Biochemist: The target is a VapC family toxin from a type II toxin-antitoxin system of Sphingomonadales: MASPESPLLLDTHVLVWAATGDPRLERIDIALLRDPARDLCVNAVVAFELADLQSRGRIALSEPIEFLQQHMDLRLIDFPTACWQIAATLPPIHGDPIDRMLIAHALHAGMTLVTADPIIRRYPVACA

The starting nanobody, numbered sequentially along its chain, is: EVQLVESGGGLVQTGDSLRLSCAASGSTSSFIVMAWFRQAPGKQRELVARVIGWVITKYADFAKVRFTISRDTAKQTVYLQMSSLRPEDTAVYYCAVETSRKTYWGQGTQVTVSS

Backbone model:
Amino acid sequence: MASPESPLLLDTHVLVWAATGDPRLERIDIALLRDPARDLCVNAVVAFELADLQSRGRIALSEPIEFLQQHMDLRLIDFPTACWQIAATLPPIHGDPIDRMLIAHALHAGMTLVTADPIIRRYPVACA
Amino acid sequence: EVQLVESGGGLVQTGDSLRLSCAASGSTSSFIVMAWFRQAPGKQRELVARVIGWVITKYADFAKVRFTISRDTAKQTVYLQMSSLRPEDTAVYYCAVETSRKTYWGQGTQVTVSS
């Protein structure tokens, strides 16, 4: 029987690269995104960041998160209140509040954070 | 504003293979979901396969063994490789770009599989 694998929590850039076919997706192990045994999770923080980037014209992807959810079989998950304290107490290695909340959620819920950001890898969080 | 041009259809015999091509162009540079559909005479248009980005492919049950969808994102071209063709595969095959607001369709390419 296969070992249980932790759910994958996608950061915003990985979500966008996977949806658009951006070559930067090669910075991560694409086979993980294709593994039917792994849940592809997107939390409310990433959904908000996507919408914010879209409203500011910072990315070419214009499709809403629900469209991506439907076609990519994404599991949209809530951001637990308890993660706010974890994020607030993280060492000040990464200054971006969004990334700190993602690290906190992955730590809290035992998820693997899928990211190409080398700064995030300096935290004791499972990364792929 | 999205244009889709299919090619590669034709008359083939049962058991043959055929590769359909669809070139997408238009004002948007991001074609996230590209698909092939087919419509036999007197039947409803039905999905054959989808490709999302270049990560995810999805197939209708009848297609998942015999057909392969792929894309070249640099050229915005989607392909449908069809093998072991049967007379029941006879249909007009349509390329599509699916967006949250509407689906863009090509004019279609006829595939005819003779007994």

Structural biologist: Every structure and outcome here is a computed prediction, not a laboratory measurement.

Biochemist: The binder's Ser100, in CDR3, hydrogen-bonds to target Glu63 through both backbone and side chain, and rests against Pro64 and Phe67. Would a Ser100→Val variant lose its grip?

Structural biologist: Yes, its predicted grip loosens sharply, and no reliable bound arrangement emerges. Valine has no hydroxyl to offer the glutamate, which may be the cause.

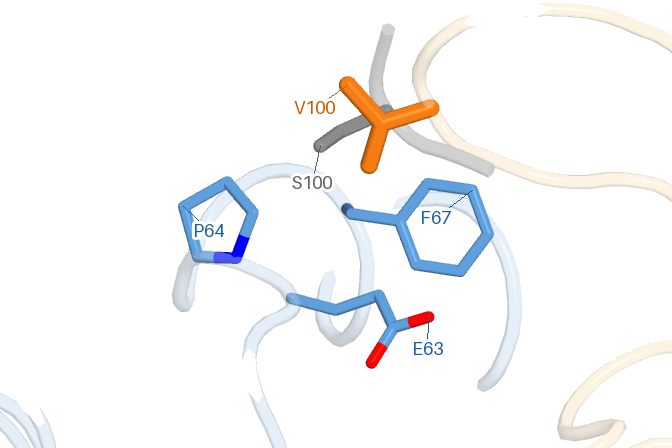
Ser100→Val beside target Glu63, Pro64 and Phe67, with the old side chain gray, the new one orange and the target's residues blue. The close-ups each come from a single predicted structure, whose polar contacts are dashed; the text counts only contacts that most of the models share.

Biochemist: Ile52, in CDR2, lies against the target's His71. If the parent acquires Ile52→Tyr, which way does binding move?

Structural biologist: Steeply downward, by prediction. The binder can't be placed with confidence, so I can only suspect that the ring is too bulky here.

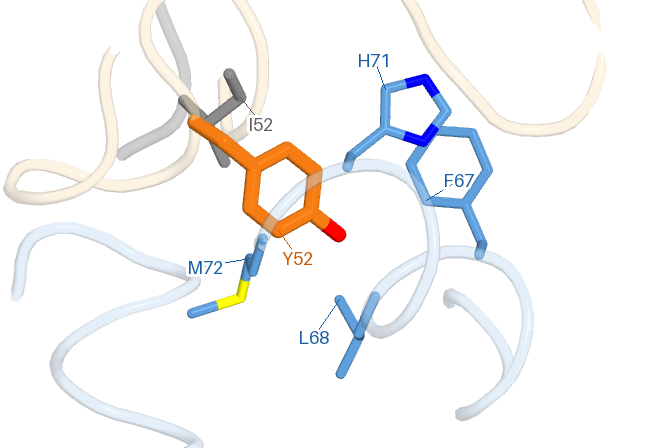
Ile52→Tyr with target Phe67, Leu68, His71 and Met72.

Biochemist: Phe31, in CDR1, has no consistent contact with the target. Is binding preserved with Phe31→Ile?

Structural biologist: Preserved and improved, in the prediction, so this becomes the parent. Ile31 only grazes target Ala19 and Thr20, while the binder's Trp54 gains contact with target Leu25. Those small changes don't clearly explain the gain.

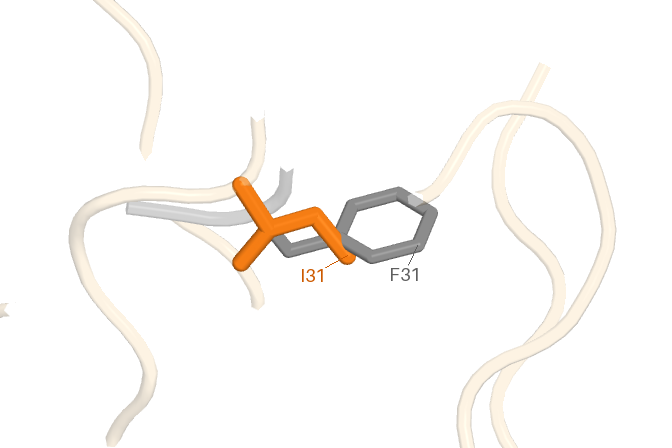
Phe31→Ile, with no target residue near enough to be drawn.

Biochemist: Gly53, in CDR2, brushes the target from Ala18 to Gly21. Would Gly53→Pro tighten or loosen the grip?

Structural biologist: Loosen it, as modelled. Proline meets target Gly21 and the binder's Val55 gains Ala18, but two hydrogen bonds go: Val55's to target Arg34, and binder Lys58's to the target's His71 backbone. The loop probably needs glycine's small size or backbone freedom.

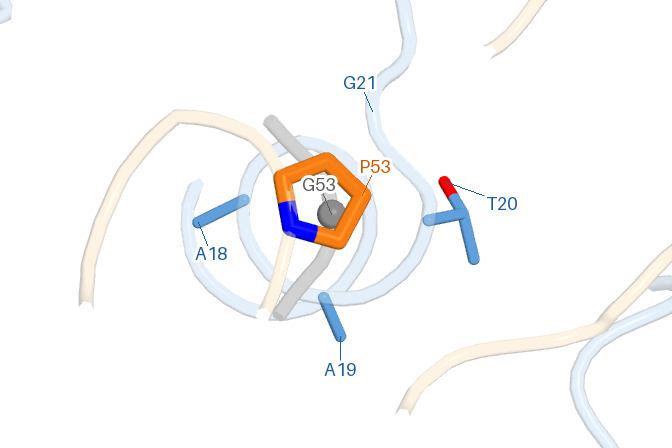
Gly53→Pro with target Ala18, Ala19, Thr20 and Gly21.

Biochemist: Next door, Trp54 touches target Gly21, Leu25, Glu26 and Ile30, and hydrogen-bonds to Gly21 and Arg34. Is Trp54→Ser an improvement or a regression?

Structural biologist: A predicted improvement, and it's carried forward. Serine merely skims target Ala18, Gly21 and Arg34, so its contacts don't account for the result. Perhaps the large indole keeps the rest of the loop from settling.

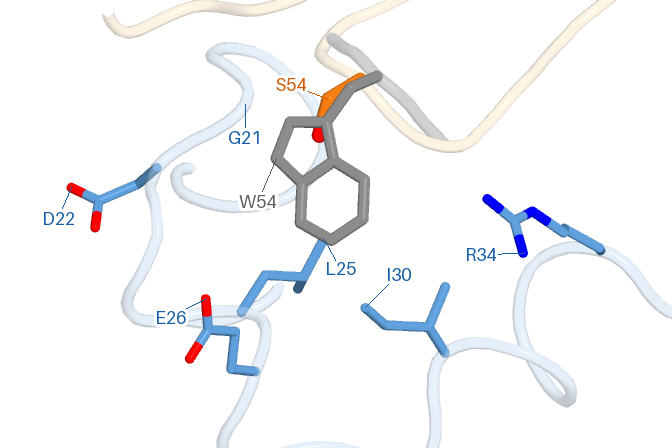
Trp54→Ser with target Gly21, Leu25, Glu26, Ile30 and Arg34.

Biochemist: Ile32, in CDR1, sits among target Ala19, Leu61, Glu63, Phe67 and Leu68. Would Ile32→Val cost any grip?

Structural biologist: No, the computed grip tightens, making this the new parent. Valine keeps all those neighbors except Leu61. The binder's Ser100 picks up target Pro64, though Lys58 loses a hydrogen bond to the target's Gln70 backbone. One carbon fewer may let this largely hydrophobic patch fit more comfortably.

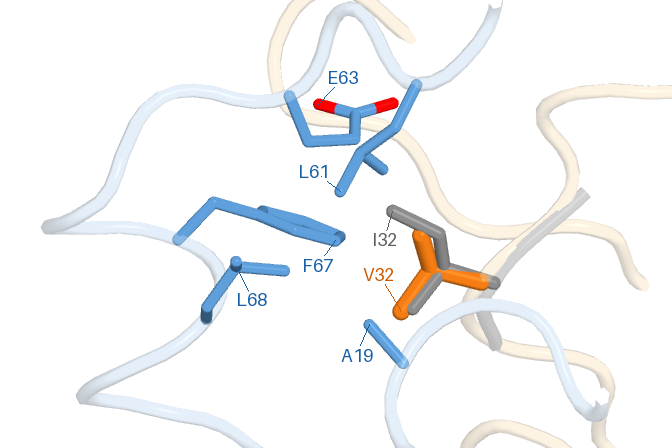
Ile32→Val with target Ala19, Leu61, Glu63, Phe67 and Leu68.

Biochemist: Ser30, also in CDR1, makes glancing contact with target Ala60, Leu61 and Ser62. Where would Ser30→Gly take binding?

Structural biologist: Probably nowhere; the prediction is flat and the parent stays. Glycine still brushes Ala60 and Leu61, suggesting that the hydroxyl adds little at this edge.

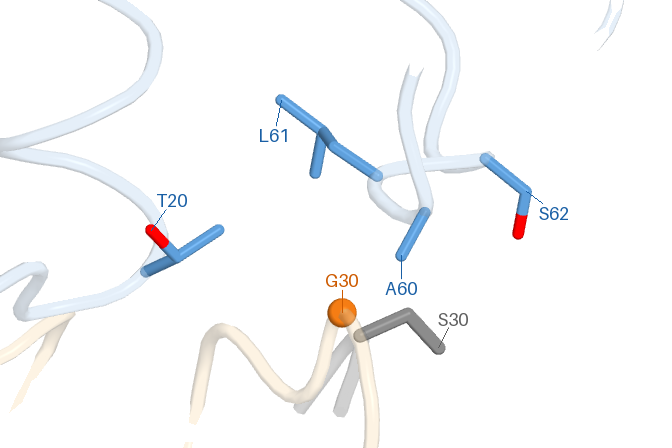
Ser30→Gly near target Ala60, Leu61 and Ser62.

Biochemist: Arg50, in CDR2, only just reaches target His71. Does binding survive Arg50→Tyr?

Structural biologist: It's predicted to be reduced. Tyrosine lies against His71 and hydrogen-bonds to its backbone, but the binder's Lys58 loses its own bond to that backbone. The new interaction may simply displace a more useful one.

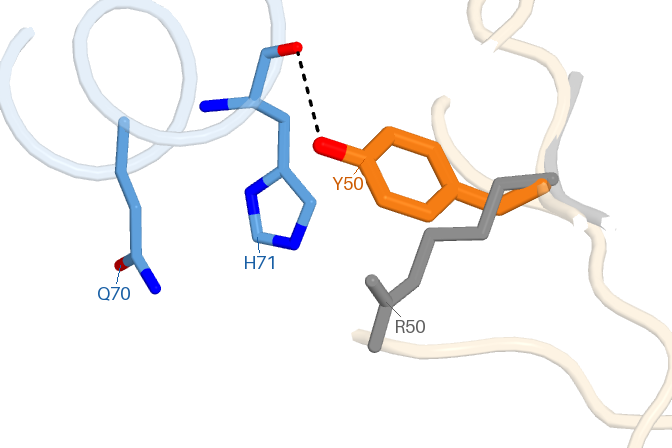
Arg50→Tyr with target Gln70 and His71.

Biochemist: Back to Ser100, with its hydrogen bonds to target Glu63 and contacts with Pro64 and Phe67. Tighter or looser with Ser100→Pro?

Structural biologist: Looser, the prediction says. Proline touches all three residues but forms neither hydrogen bond, having no hydroxyl and no backbone NH. Together with valine, that suggests nonpolar contact can't replace hydrogen bonding to this glutamate.

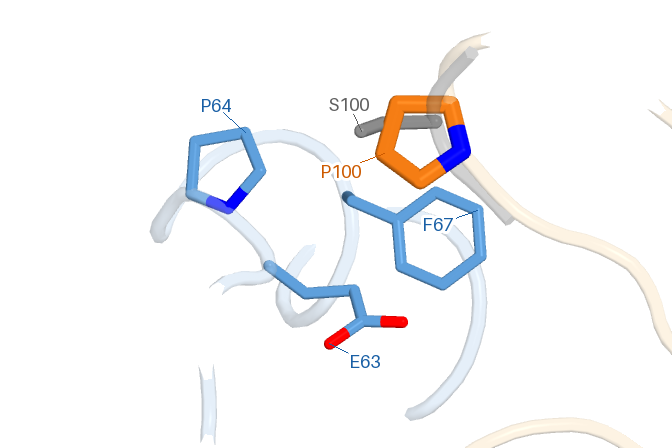
Ser100→Pro with target Glu63, Pro64 and Phe67.

Biochemist: In the current parent, Gly53 makes a backbone-to-backbone hydrogen bond with target Ala19. Is Gly53→His a step forward or back?

Structural biologist: A large predicted step back. Histidine bonds to the target's Thr20 backbone instead and touches Thr20 and Gly21. The binder's Lys58 gains contacts with target Met72 and Asp73, but Val32, Val55 and Ile56 lose target Leu68, Ile30 and Met72, respectively. Making room for the ring seems to shift the binder.

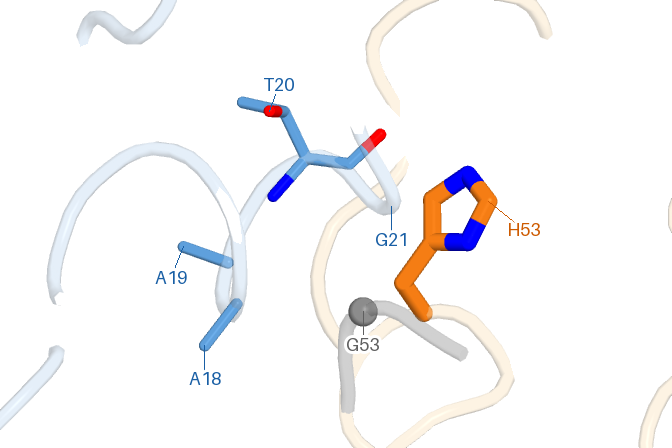
Gly53→His with target Ala18, Ala19, Thr20 and Gly21.

Biochemist: Val33, in CDR1, rests on target Phe67 and His71. Would the Val33→Arg variant lose its hold?

Structural biologist: Yes, the modelled hold is much weaker. Arginine touches and hydrogen-bonds to His71 but gives up Phe67. The binder also loses Lys58's bond to the His71 backbone and Ser100's contact with target Pro64. A long, charged side chain seems poorly suited to this aromatic surface.

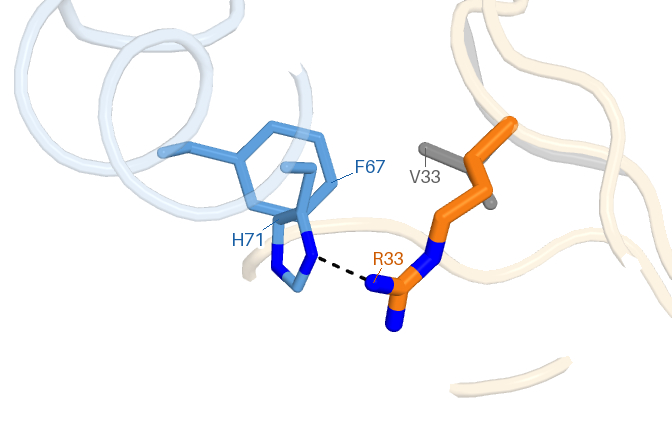
Val33→Arg with target Phe67 and His71.

Biochemist: Suppose the parent takes Gly53→Met, where glycine has that backbone bond to target Ala19. Which direction does binding go?

Structural biologist: Far downward, in the prediction. Methionine reaches target Leu15, Ala18, Ala19 and Met72, but the backbone bond disappears. The binder's Ile52 loses Met72, and Val55 trades target Leu25 for Leu33. The added hydrophobic contact apparently can't repay the disturbance to the loop.

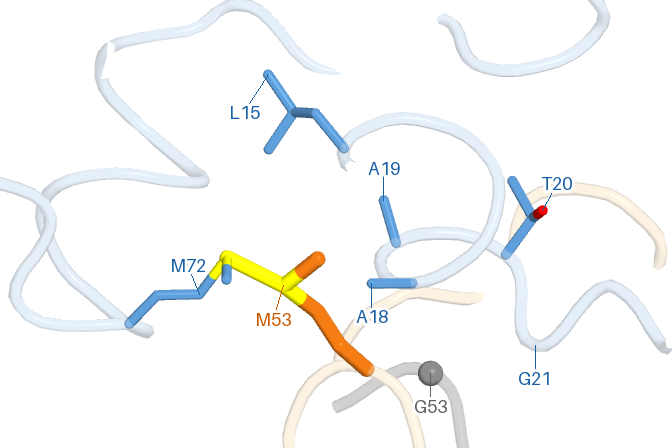
Gly53→Met with target Leu15, Ala18, Ala19 and Met72.

Biochemist: Val55, in CDR2, touches target Leu25 and Ile30, and its backbone hydrogen-bonds to Arg34. Is binding retained with Val55→Ala?

Structural biologist: Yes, essentially, as computed, and the parent is unchanged. Alanine loses both hydrophobic contacts but keeps the bond to Arg34, so the backbone may matter more than the side chain here.

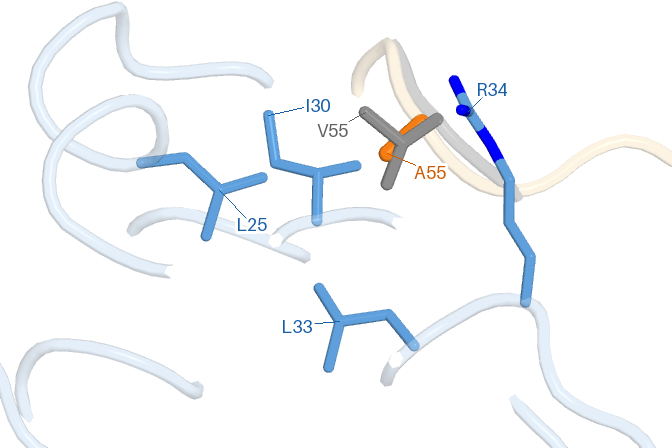
Val55→Ala with target Leu25, Ile30, Leu33 and Arg34.

Biochemist: Thr99, in CDR3, lightly contacts target Glu63 and Phe67. Would Thr99→Arg strengthen or weaken the grip?

Structural biologist: Neither is predicted, so threonine stays. Arginine grazes the same two residues and forms no salt bridge with Glu63. An opposite charge nearby doesn't guarantee a pairing.

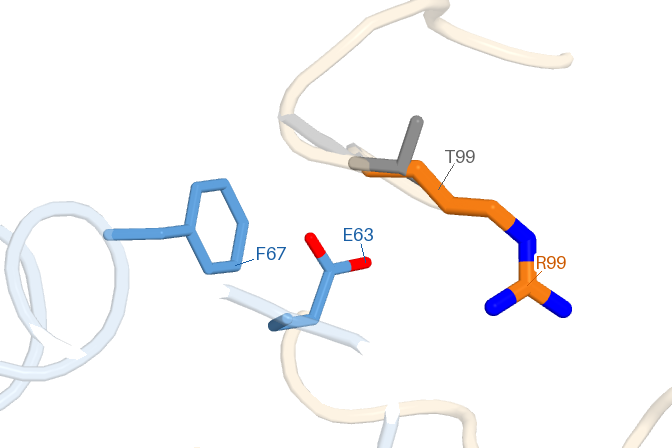
Thr99→Arg with target Glu63 and Phe67.

Biochemist: Ile52 now contacts both His71 and Met72 on the target. Is Ile52→Phe better or worse than the parent?

Structural biologist: Worse, by prediction. The ring adds target Ala18, Ala19 and Leu68, but the binder's Val32 loses Leu68 and Gly53 loses its bond to Ala19. It likely crowds its neighbors, which fits the earlier result with tyrosine.

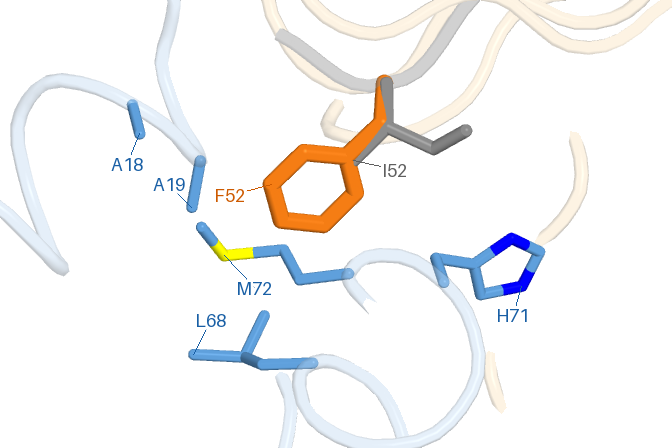
Ile52→Phe with target Ala18, Ala19, Leu68, His71 and Met72.

Biochemist: Would Gly53→Ile, again replacing the glycine bonded to target Ala19, loosen the grip?

Structural biologist: Yes, greatly, as modelled. Isoleucine touches target Ala18, Ala19 and Met72 without that bond. The binder's Ile52 loses Met72, Val55 loses target Leu25, and framework Thr73 loses a hydrogen bond to the target's Gly21 backbone. Every substitution tried here fares worse, suggesting that a side chain keeps the loop from seating properly.

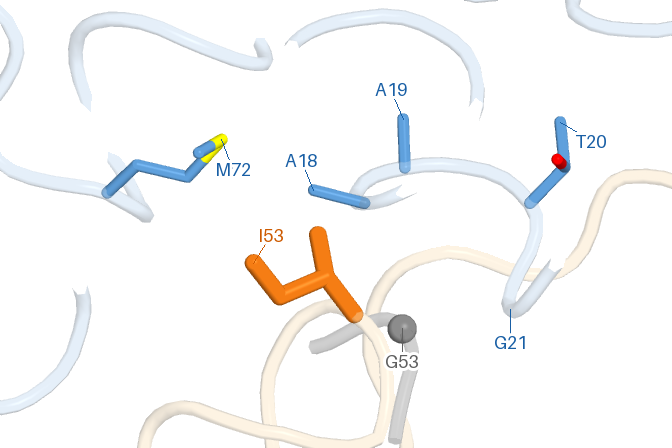
Gly53→Ile with target Ala18, Ala19, Gly21 and Met72.

Biochemist: Ser54 is in faint contact with target Ala18 and Gly21. How would binding shift with Ser54→Asn?

Structural biologist: It's expected to stay level, so serine remains. Asparagine settles against Gly21, and the binder's Lys58 regains its bond to the target's Gln70 backbone, without a net benefit. Either small polar residue seems to suit this spot.

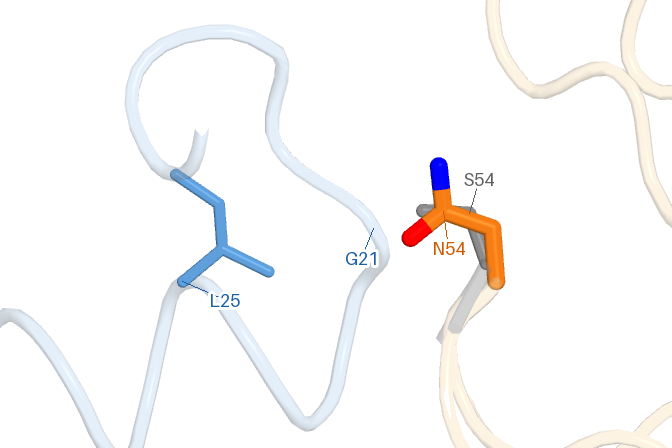
Ser54→Asn with target Gly21 and Leu25.

Biochemist: Which design comes out best overall?

Structural biologist: The one carrying Phe31→Ile + Trp54→Ser + Ile32→Val. It's predicted to bind far better than the start, with a confidently modelled interface: EVQLVESGGGLVQTGDSLRLSCAASGSTSSIVVMAWFRQAPGKQRELVARVIGSVITKYADFAKVRFTISRDTAKQTVYLQMSSLRPEDTAVYYCAVETSRKTYWGQGTQVTVSS

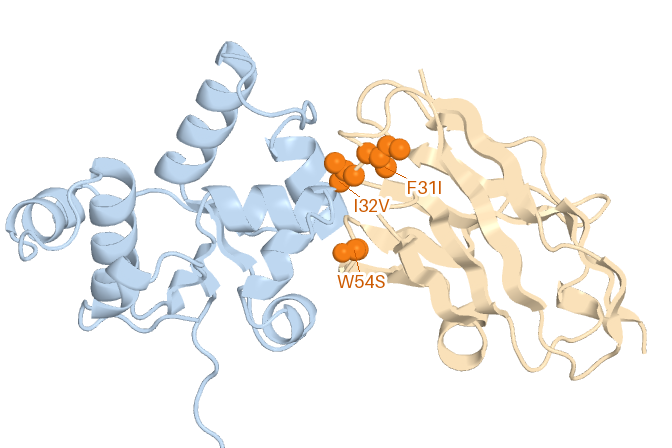
The final complex, with the target pale blue, the binder pale orange and the side chains that differ from the start as orange spheres.

Biochemist: So what does this target want from a binder?

Structural biologist: The predictions favor compact hydrophobic residues against the target's helix from Phe67 to Met72. The binder's Val32 covers Phe67 and Leu68 along with Ala19 and Glu63, Val33 meets Phe67 and His71, Ile52 meets His71 and Met72, and Ile56 meets Met72.

Around these, they favor keeping the polar anchors: binder Ser100 to target Glu63, Gly53 to the Ala19 backbone, the Val55 backbone to Arg34, Thr73 to the Gly21 backbone, and Lys58 to the His71 backbone, with its salt bridge to Asp73.

On the binder, a small polar residue suits position 54 and isoleucine is preferred to phenylalanine at 31, while 30, 55 and 99 tolerate the substitutions tried. The predictions argue against replacing Gly53, aromatic rings at 50 or 52, arginine at 33 and nonpolar residues at 100. All three retained substitutions make a side chain smaller, and added contacts tend not to pay when they cost an existing hydrogen bond.